Target sequence: MTVKINKQSSYPLDYHFRGERVNMKPLFDDLTTKLVKEIDFEYKIGKAYIGLIHTLVFAALRIQTSKIIVEFVARKQFKSPRINKVKHFQKQRWAYFVDIKESKDIDKGLIDWIKQSYE

Starting binder sequence: SLDLSWQLYISEMIKAVGSTEEDVISDEVFAGLRDKLERFLRRADSDDDLEAIISMIDYLLKSPKVTRRQKRELRRIRRRAERRL

This is the structural model for those sequences.
């Protein structure tokens, strides 16, 4: 399964899986596999995060030692126990943060949230 | 550097320009976008930030919803970002 790495990436992908973060690589790969079935995007590898881009950034991943934090945006207010942080910018614009810790956390609901940020 | 949530928010605002029903965005809407892009540029401290600003501006420069005068202002911001790469 191949996902394009944007040529403007300042860091290699492996940078985000250094040390104990290597434990999150299988989870990241599972997320990638599920995402490429639904959306056409590239990874842009920055220092602090991995951006998902289709022309512009629409979501981001932060790799930690025991979880991956998924950030996406929406024009609708969502309420879910899965969402651990919300930022409201104005009117109908929100950013949402969801932790994934294991493959079962990558469900249709999460993919749909990321996909609507893409659209 | 500017918080990533801000970058996602700006990206969403820029994409919404194409969805407006008006022929062109108002100067008020444009001023809001311009001010956010200028703030992003002031806080930019990496090539990643500068390249993100340029991508956002290039998206707007392709839009028929953005007037010629508004595009001239965007090109000025774009040049400032390019000089720092």
């Amino acid at each position: 399964m191949t996902v394009k790495i944007n040529k403007q990436s300042s860091y290699p992908l492996d940078y985000h899986f250094r040390g104990e973060r290597v434990n999150m690589k299988p989870l990241f790969d599972d997320l990638t596999t599920k995402l490429v079935k639904e959306i056409d995007f590239e990874y842009k590898i920055g220092k602090a995060y991995i951006g998902l881009i289709h022309t512009l950034v629409f979501a981001a991943l932060r790799i930690q030692t025991s979880k991956i934090i998924v950030e996406f945006v929406a024009r609708k207010q969502f309420k879910s126990p899965r969402i651990n942080k919300v930022k409201h910018f104005q009117k109908q614009r929100w950013a949402y943060f969801v932790d994934i810790k294991e493959s079962k956390d990558i469900d249709k609901g999460l993919i749909d949230w990321i996909k609507q940020s893409y659209e | 550097s500017l918080d990533l949530s801000w970058q996602l928010y700006i990206s969403e605002m820029i994409k919404a320009v194409g969805s407006t029903e008006e022929d062109v965005i108002s100067d008020e809407v444009f001023a809001g976008l311009r001010d956010k892009l200028e703030r992003f540029l002031r806080r930019a401290d990496s090539d990643d930030d500068l390249e993100a600003i340029i991508s956002m501006i290039d998206y707007l420069l392709k839009s028929p919803k953005v007037t010629r005068r508004q595009k001239r202002e965007l090109r000025r911001i774009r040049r400032r970002a390019e000089r720092r790469l």

The target is a DUF5655 domain-containing protein from Candidatus Woesebacteria. Its site is a set of strands bearing Val57, Phe58, Val73 and Phe89, edged by charged residues such as Glu71, Lys87 and Arg93, with Leu56 on an adjoining loop. The binder meets it mainly through helices 1 and 3.

All structures and binding outcomes here come from computation, not measurement. Each step mutates the parent, the best design so far.

Step 1. What does S11D/Y59N do?

Result: Predicted binding is greatly reduced, with no reliable placement of the binder. Binder Ser11 (helix 1) and Tyr59 (helix 3) both touch target Leu56 in the parent, and Tyr59 also meets Thr55. Added charge or lost aromatic cover may be responsible.

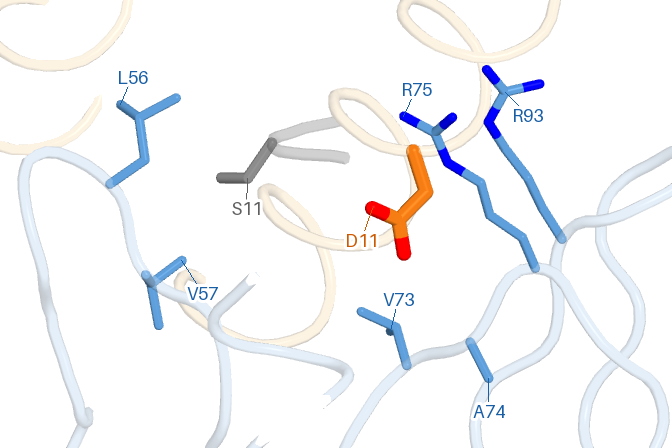
S11D laid onto the parent's pose near target Leu56 and Val57, with the old side chain gray, the new one orange and target residues blue. Throughout, dashed lines are the polar contacts of just the one model drawn; the discussion ignores those that don't recur across predictions.

Step 2. How does L4R/S5A, early in helix 1, fare?

Result: The pair is predicted to be strongly deleterious, and its pose is uncertain. Binder Leu4 normally rests against target Tyr49 and Ala60, while Ser5 hydrogen-bonds to target Glu71 and Lys87. Arginine adds charge and alanine lacks the hydroxyl; either could matter.

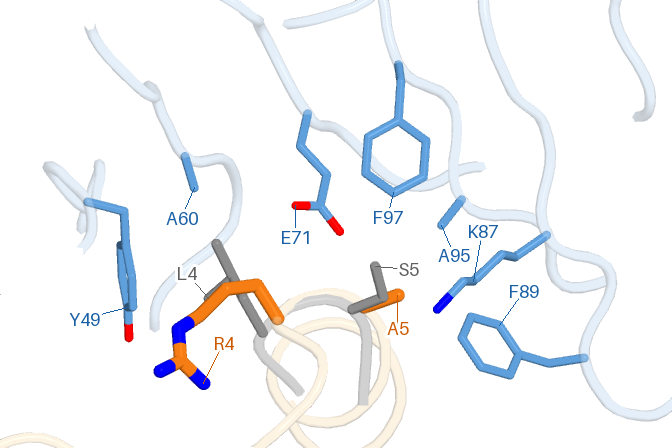
L4R/S5A with target Tyr49, Ala60, Glu71 and Lys87.

Step 3. What happens with M56I in helix 3?

Result: Predicted binding is sharply reduced. The parent's Met56 lies against target Leu56, but the variant finds no dependable pose. Isoleucine is also hydrophobic, so its stiffer, branched shape is the likely problem.

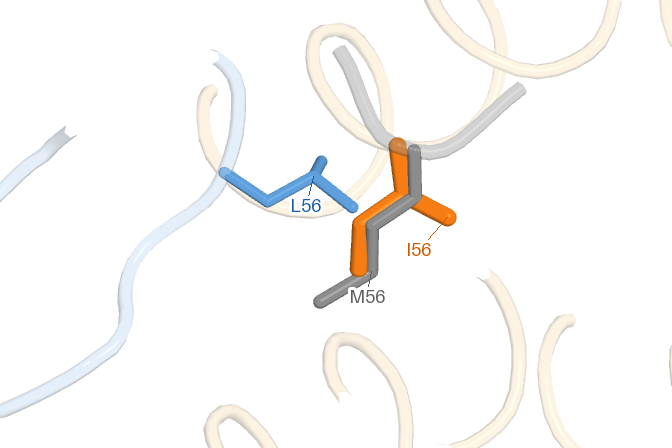
M56I beside target Leu56.

Step 4. What is the effect of E12I/D48E?

Result: It is predicted to be deleterious. In helix 1, binder Ile12 touches target Val73 and Arg93 but lacks Glu12's salt bridges to Arg75 and Arg93. In helix 3, the longer Glu48 trades a hydrogen bond with target Ser10 for bonds to the Gly46 and Lys47 backbone. Neither mutation can be blamed alone.

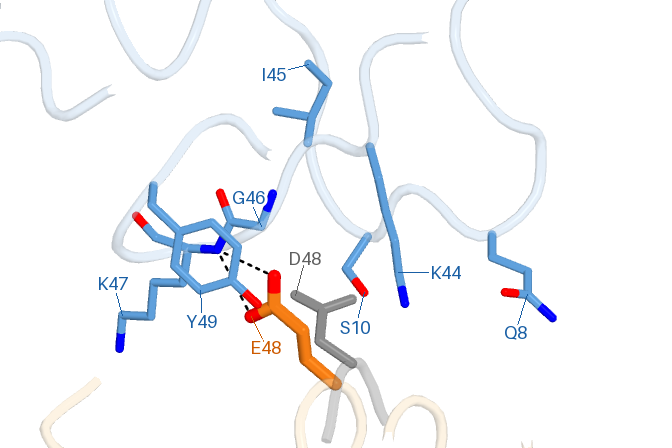
D48E near target Ser10, Gly46 and Lys47.

Step 5. How does L8K/S11T in helix 1 compare?

Result: Predicted binding is much reduced, and no clear pose emerges. The parent's Leu8 nestles among target Val57, Phe58, Ala59, Glu71 and Val73. Lysine probably suits this largely nonpolar patch poorly, though binder Thr11 also adds bulk near target Leu56.

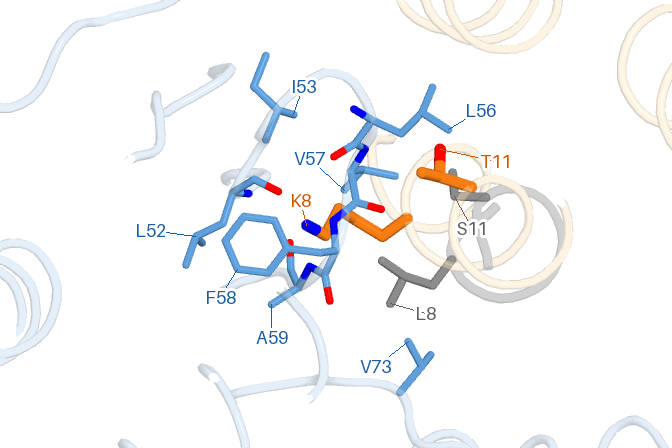
L8K/S11T laid onto the parent's pose near target Leu56, Val57, Phe58 and Val73.

Step 6. What does E12S do?

Result: Predicted binding is improved, and this becomes the parent. Binder Ser12 gives up glutamate's salt bridges to target Arg75 and Arg93 and hydrogen-bonds to Arg93 instead. A short polar side chain may fit here better than a long charged one.

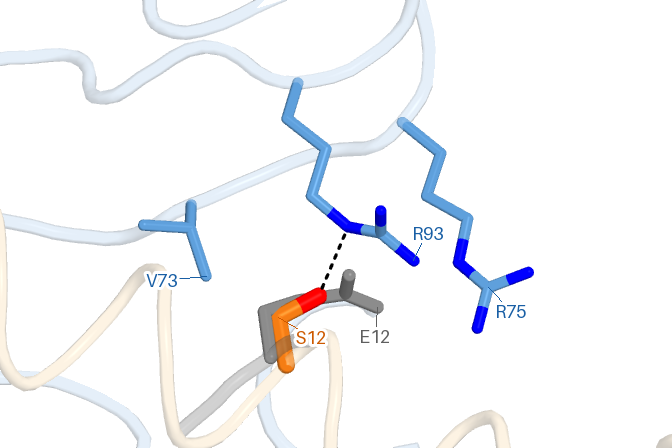
E12S with target Val73, Arg75 and Arg93.

Step 7. What follows from K36L/D58N, in helices 2 and 3?

Result: The pair is predicted to be beneficial and is carried forward. Binder Lys36 only grazes target Gln90, and neither new residue keeps a lasting target contact, so direct contacts do not explain the gain. Elsewhere, binder Ser12 adds a backbone hydrogen bond with target Arg93, Met13 reaches target Lys91, and Tyr9 loses its bond to target Gln90.

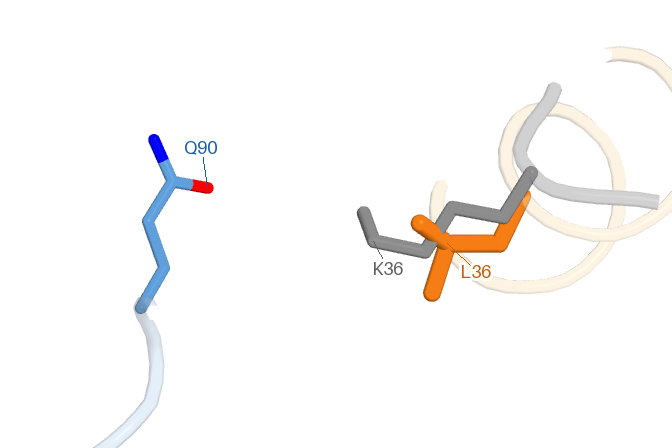
K36L near target Gln90.

Step 8. How does M13D in helix 1 fare?

Result: It is predicted to be strongly deleterious. Binder Met13 lies along target Lys91 and Arg93; aspartate instead forms salt bridges with Arg75 and Arg93, and binder Ser12 loses its backbone bond. Contact with the carbon stems of these basic residues seems worth more than pairing with their charges.

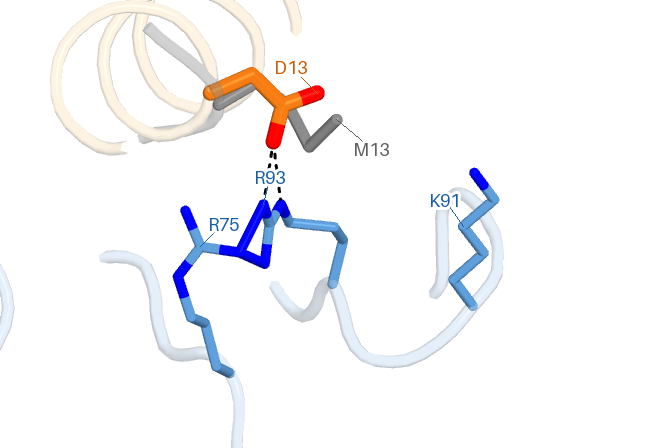
M13D with target Arg75, Lys91 and Arg93.

Step 9. What about W6F in helix 1?

Result: Predicted binding is essentially unchanged, and the parent stays. The smaller ring only brushes target Phe89, where binder Trp6 sits firmly. New contacts from binder Leu4 to target Glu71 and binder Gln7 to target Val57 may compensate.

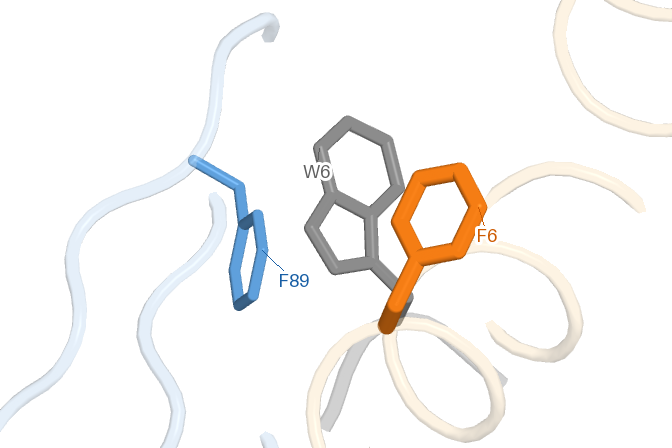
W6F beside target Phe89.

Step 10. What does S5D/M13Q do?

Result: Predicted binding is greatly reduced. Binder Asp5 forms salt bridges with target Arg62 and Lys87 but sits near the like charge of Glu71, formerly serine's hydrogen-bond partner. Binder Gln13 hydrogen-bonds to target Arg93 and loses Lys91. Repulsion and lost packing may both contribute.

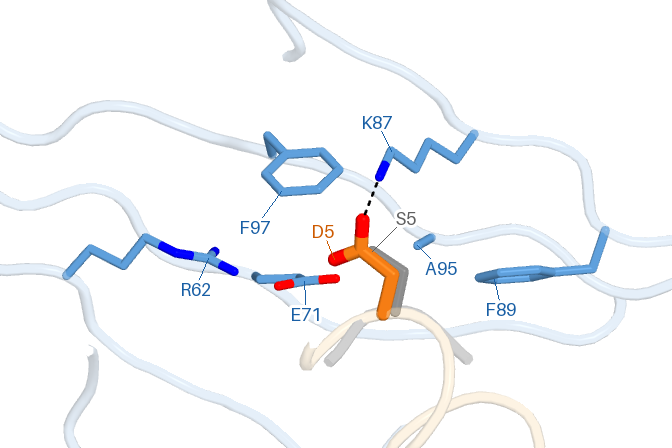
S5D with target Arg62, Glu71 and Lys87.

Step 11. How does M13F compare?

Result: The mutation is predicted to be strongly deleterious. Binder Phe13 still touches target Arg93 but not Lys91, and neighboring Ser12 loses its hydrogen bonds to Arg93. A rigid ring apparently cannot follow this surface as flexible methionine does.

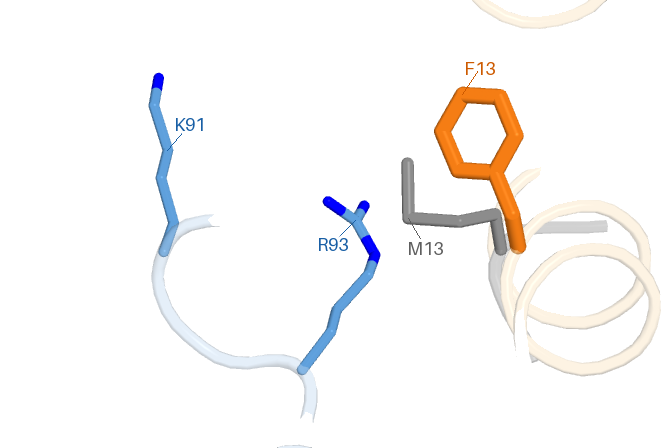
M13F with target Lys91 and Arg93.

Step 12. What happens with S12A?

Result: Predicted binding is reduced. Binder Ala12 loses serine's hydrogen bonds to target Arg93 and scarcely reaches Val73, while binder Met13 slips off target Lys91. This suggests that the hydroxyl matters as well as small size.

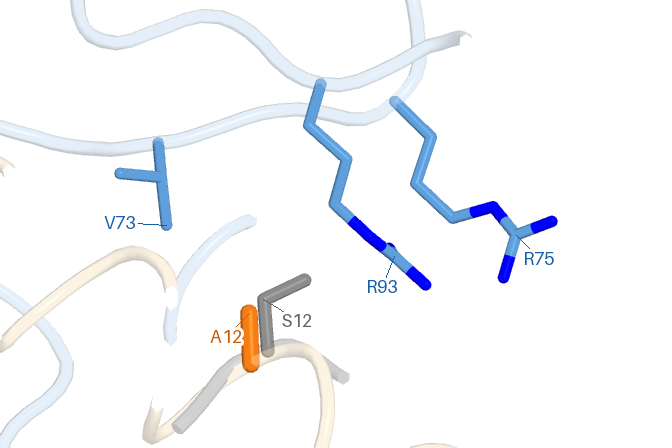
S12A with target Val73, Arg75 and Arg93.

Step 13. What is the effect of K15L in helix 1?

Result: Predicted binding is sharply reduced. Binder Lys15 hydrogen-bonds to the backbone of target Ser117 and Tyr118; leucine cannot, and rests against target Leu56 instead. The position appears to need a long hydrogen-bond donor.

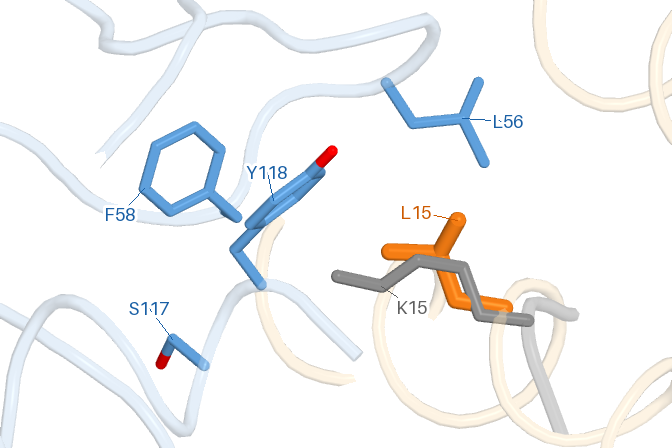
K15L with target Leu56, Ser117 and Tyr118.

Step 14. How does L8E fare?

Result: It is predicted to be strongly deleterious, leaving no trustworthy pose. Replacing binder Leu8 would put a carboxylate against target Val57, Phe58 and Val73, close to acidic Glu71. As the lysine in step 5 suggests, this patch probably rejects charge.

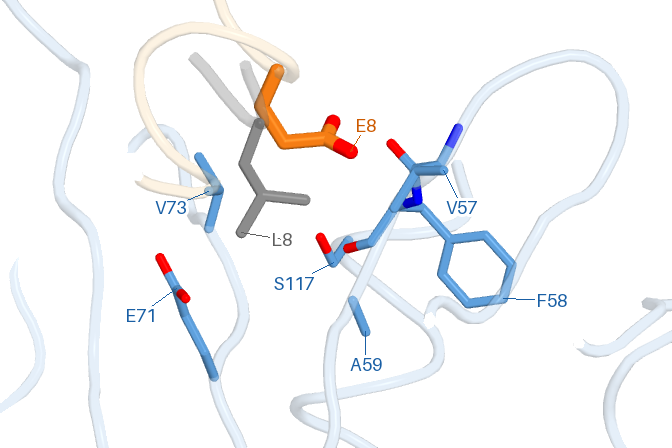
L8E with target Val57, Phe58, Glu71 and Val73.

Step 15. What does S12I/E51A do?

Result: Predicted binding is much reduced, and the binder's placement is unresolved. Isoleucine lacks the hydroxyl that binder Ser12 offers target Arg93, while alanine in helix 3 shortens binder Glu51, which touches target Gln8. Their separate effects are unknown.

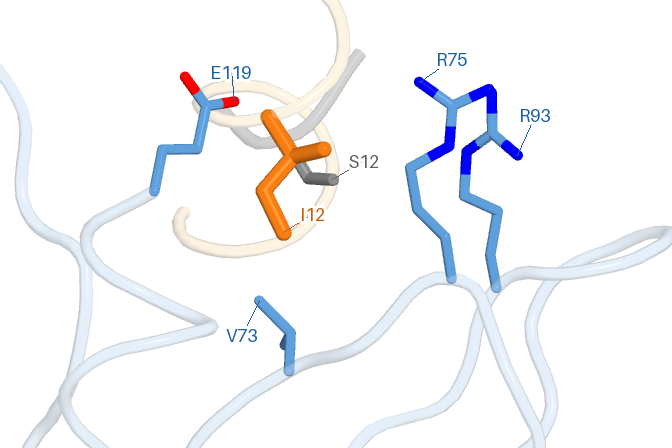
S12I with target Val73, Arg75 and Arg93.

Step 16. What follows from S11A/K15R?

Result: The pair is predicted to be beneficial and becomes the parent. Binder Ala11 still touches target Leu56 but loses serine's hydrogen bond to the Val57 backbone. Binder Arg15 now bonds to that backbone, keeps target Ser117, releases Tyr118 and lies against Phe58. Arginine's broad tip may bridge these partners well, though neither mutation is tested alone.

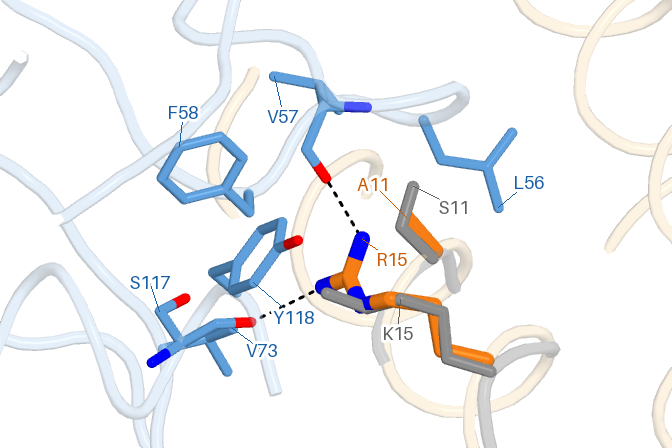
S11A/K15R with target Leu56, Val57, Phe58 and Ser117.

Step 17. How does L4R/M13V compare?

Result: It is predicted to be deleterious. Binder Arg4 still meets target Tyr49 and Ala60, and binder Val13 still meets target Lys91 and Arg93, so their partners do not explain the decline. Binder Ser12 does lose touch with target Val73.

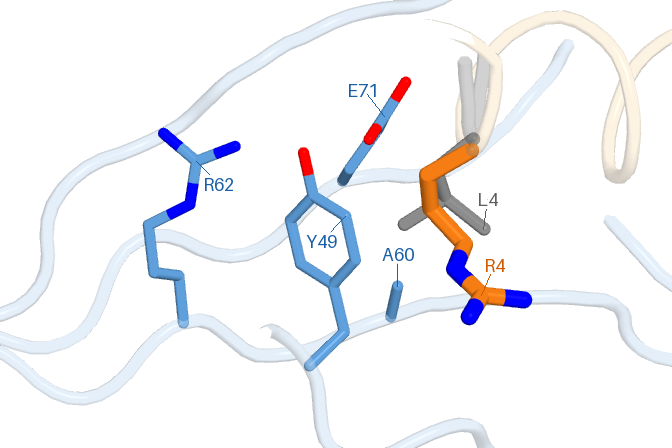
L4R with target Tyr49, Ala60, Arg62 and Glu71.

Step 18. What does L4R/S5A do in the current parent?

Result: Predicted binding is reduced, less severely than in step 2. Binder Arg4 adds target Glu71 to its contacts, while binder Ala5 keeps target Phe89 but loses the hydrogen bonds to Glu71 and Lys87. That loss is a plausible cause, though L4R may share the blame.

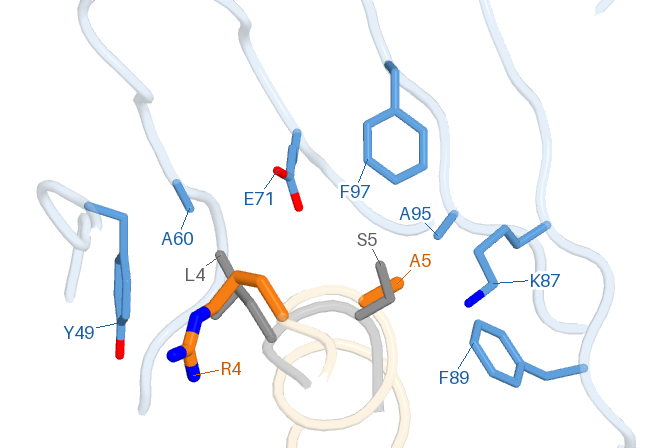
L4R/S5A with target Tyr49, Glu71, Lys87 and Phe89.

Step 19. What happens with A16S in helix 1?

Result: The mutation is predicted to be neutral and is not kept. Binder Ala16 only skims target Arg75 and Arg93. Serine adds a hydrogen bond to Arg93, perhaps too exposed to water to count.

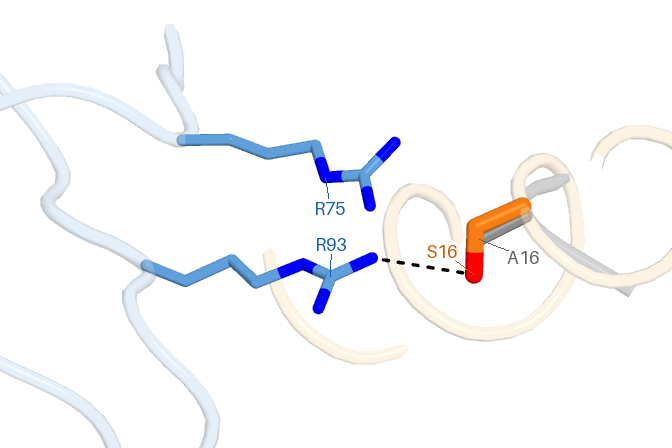
A16S with target Arg75 and Arg93.

The best design carries S11A/E12S/K15R/K36L/D58N. Its predicted binding is greatly improved over the start, and its interface is modelled with confidence.

Final binder sequence: SLDLSWQLYIASMIRAVGSTEEDVISDEVFAGLRDLLERFLRRADSDDDLEAIISMINYLLKSPKVTRRQKRELRRIRRRAERRL

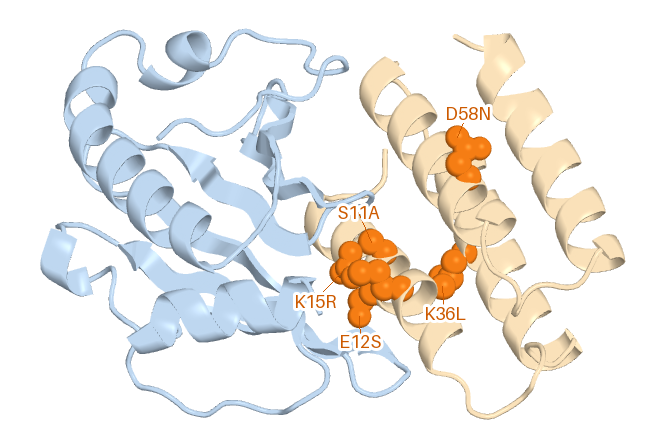
The final complex, with the target pale blue, the binder pale orange and side chains that differ from the start as orange spheres.

The predictions favor a hydrophobic center on helix 1, with binder Leu8 against target Val57, Phe58 and Val73. Binder Ala11, Ile14, Met56 and Tyr59 surround target Leu56, and an aromatic residue at binder position 6 faces target Phe89. Flexible binder Met13 is preferred along target Lys91 and Arg93.

Around this center, they favor well-placed hydrogen bonds: binder Ser5 to target Glu71 and Lys87, binder Ser12 to target Arg93, and a long basic residue at position 15 to the target backbone. They disfavor charge at binder position 8, aspartate or phenylalanine at 13, leucine at 15, isoleucine at 56 and loss of the hydroxyl at 12. Salt bridges to the target's arginines are not, by themselves, a route to better predicted binding.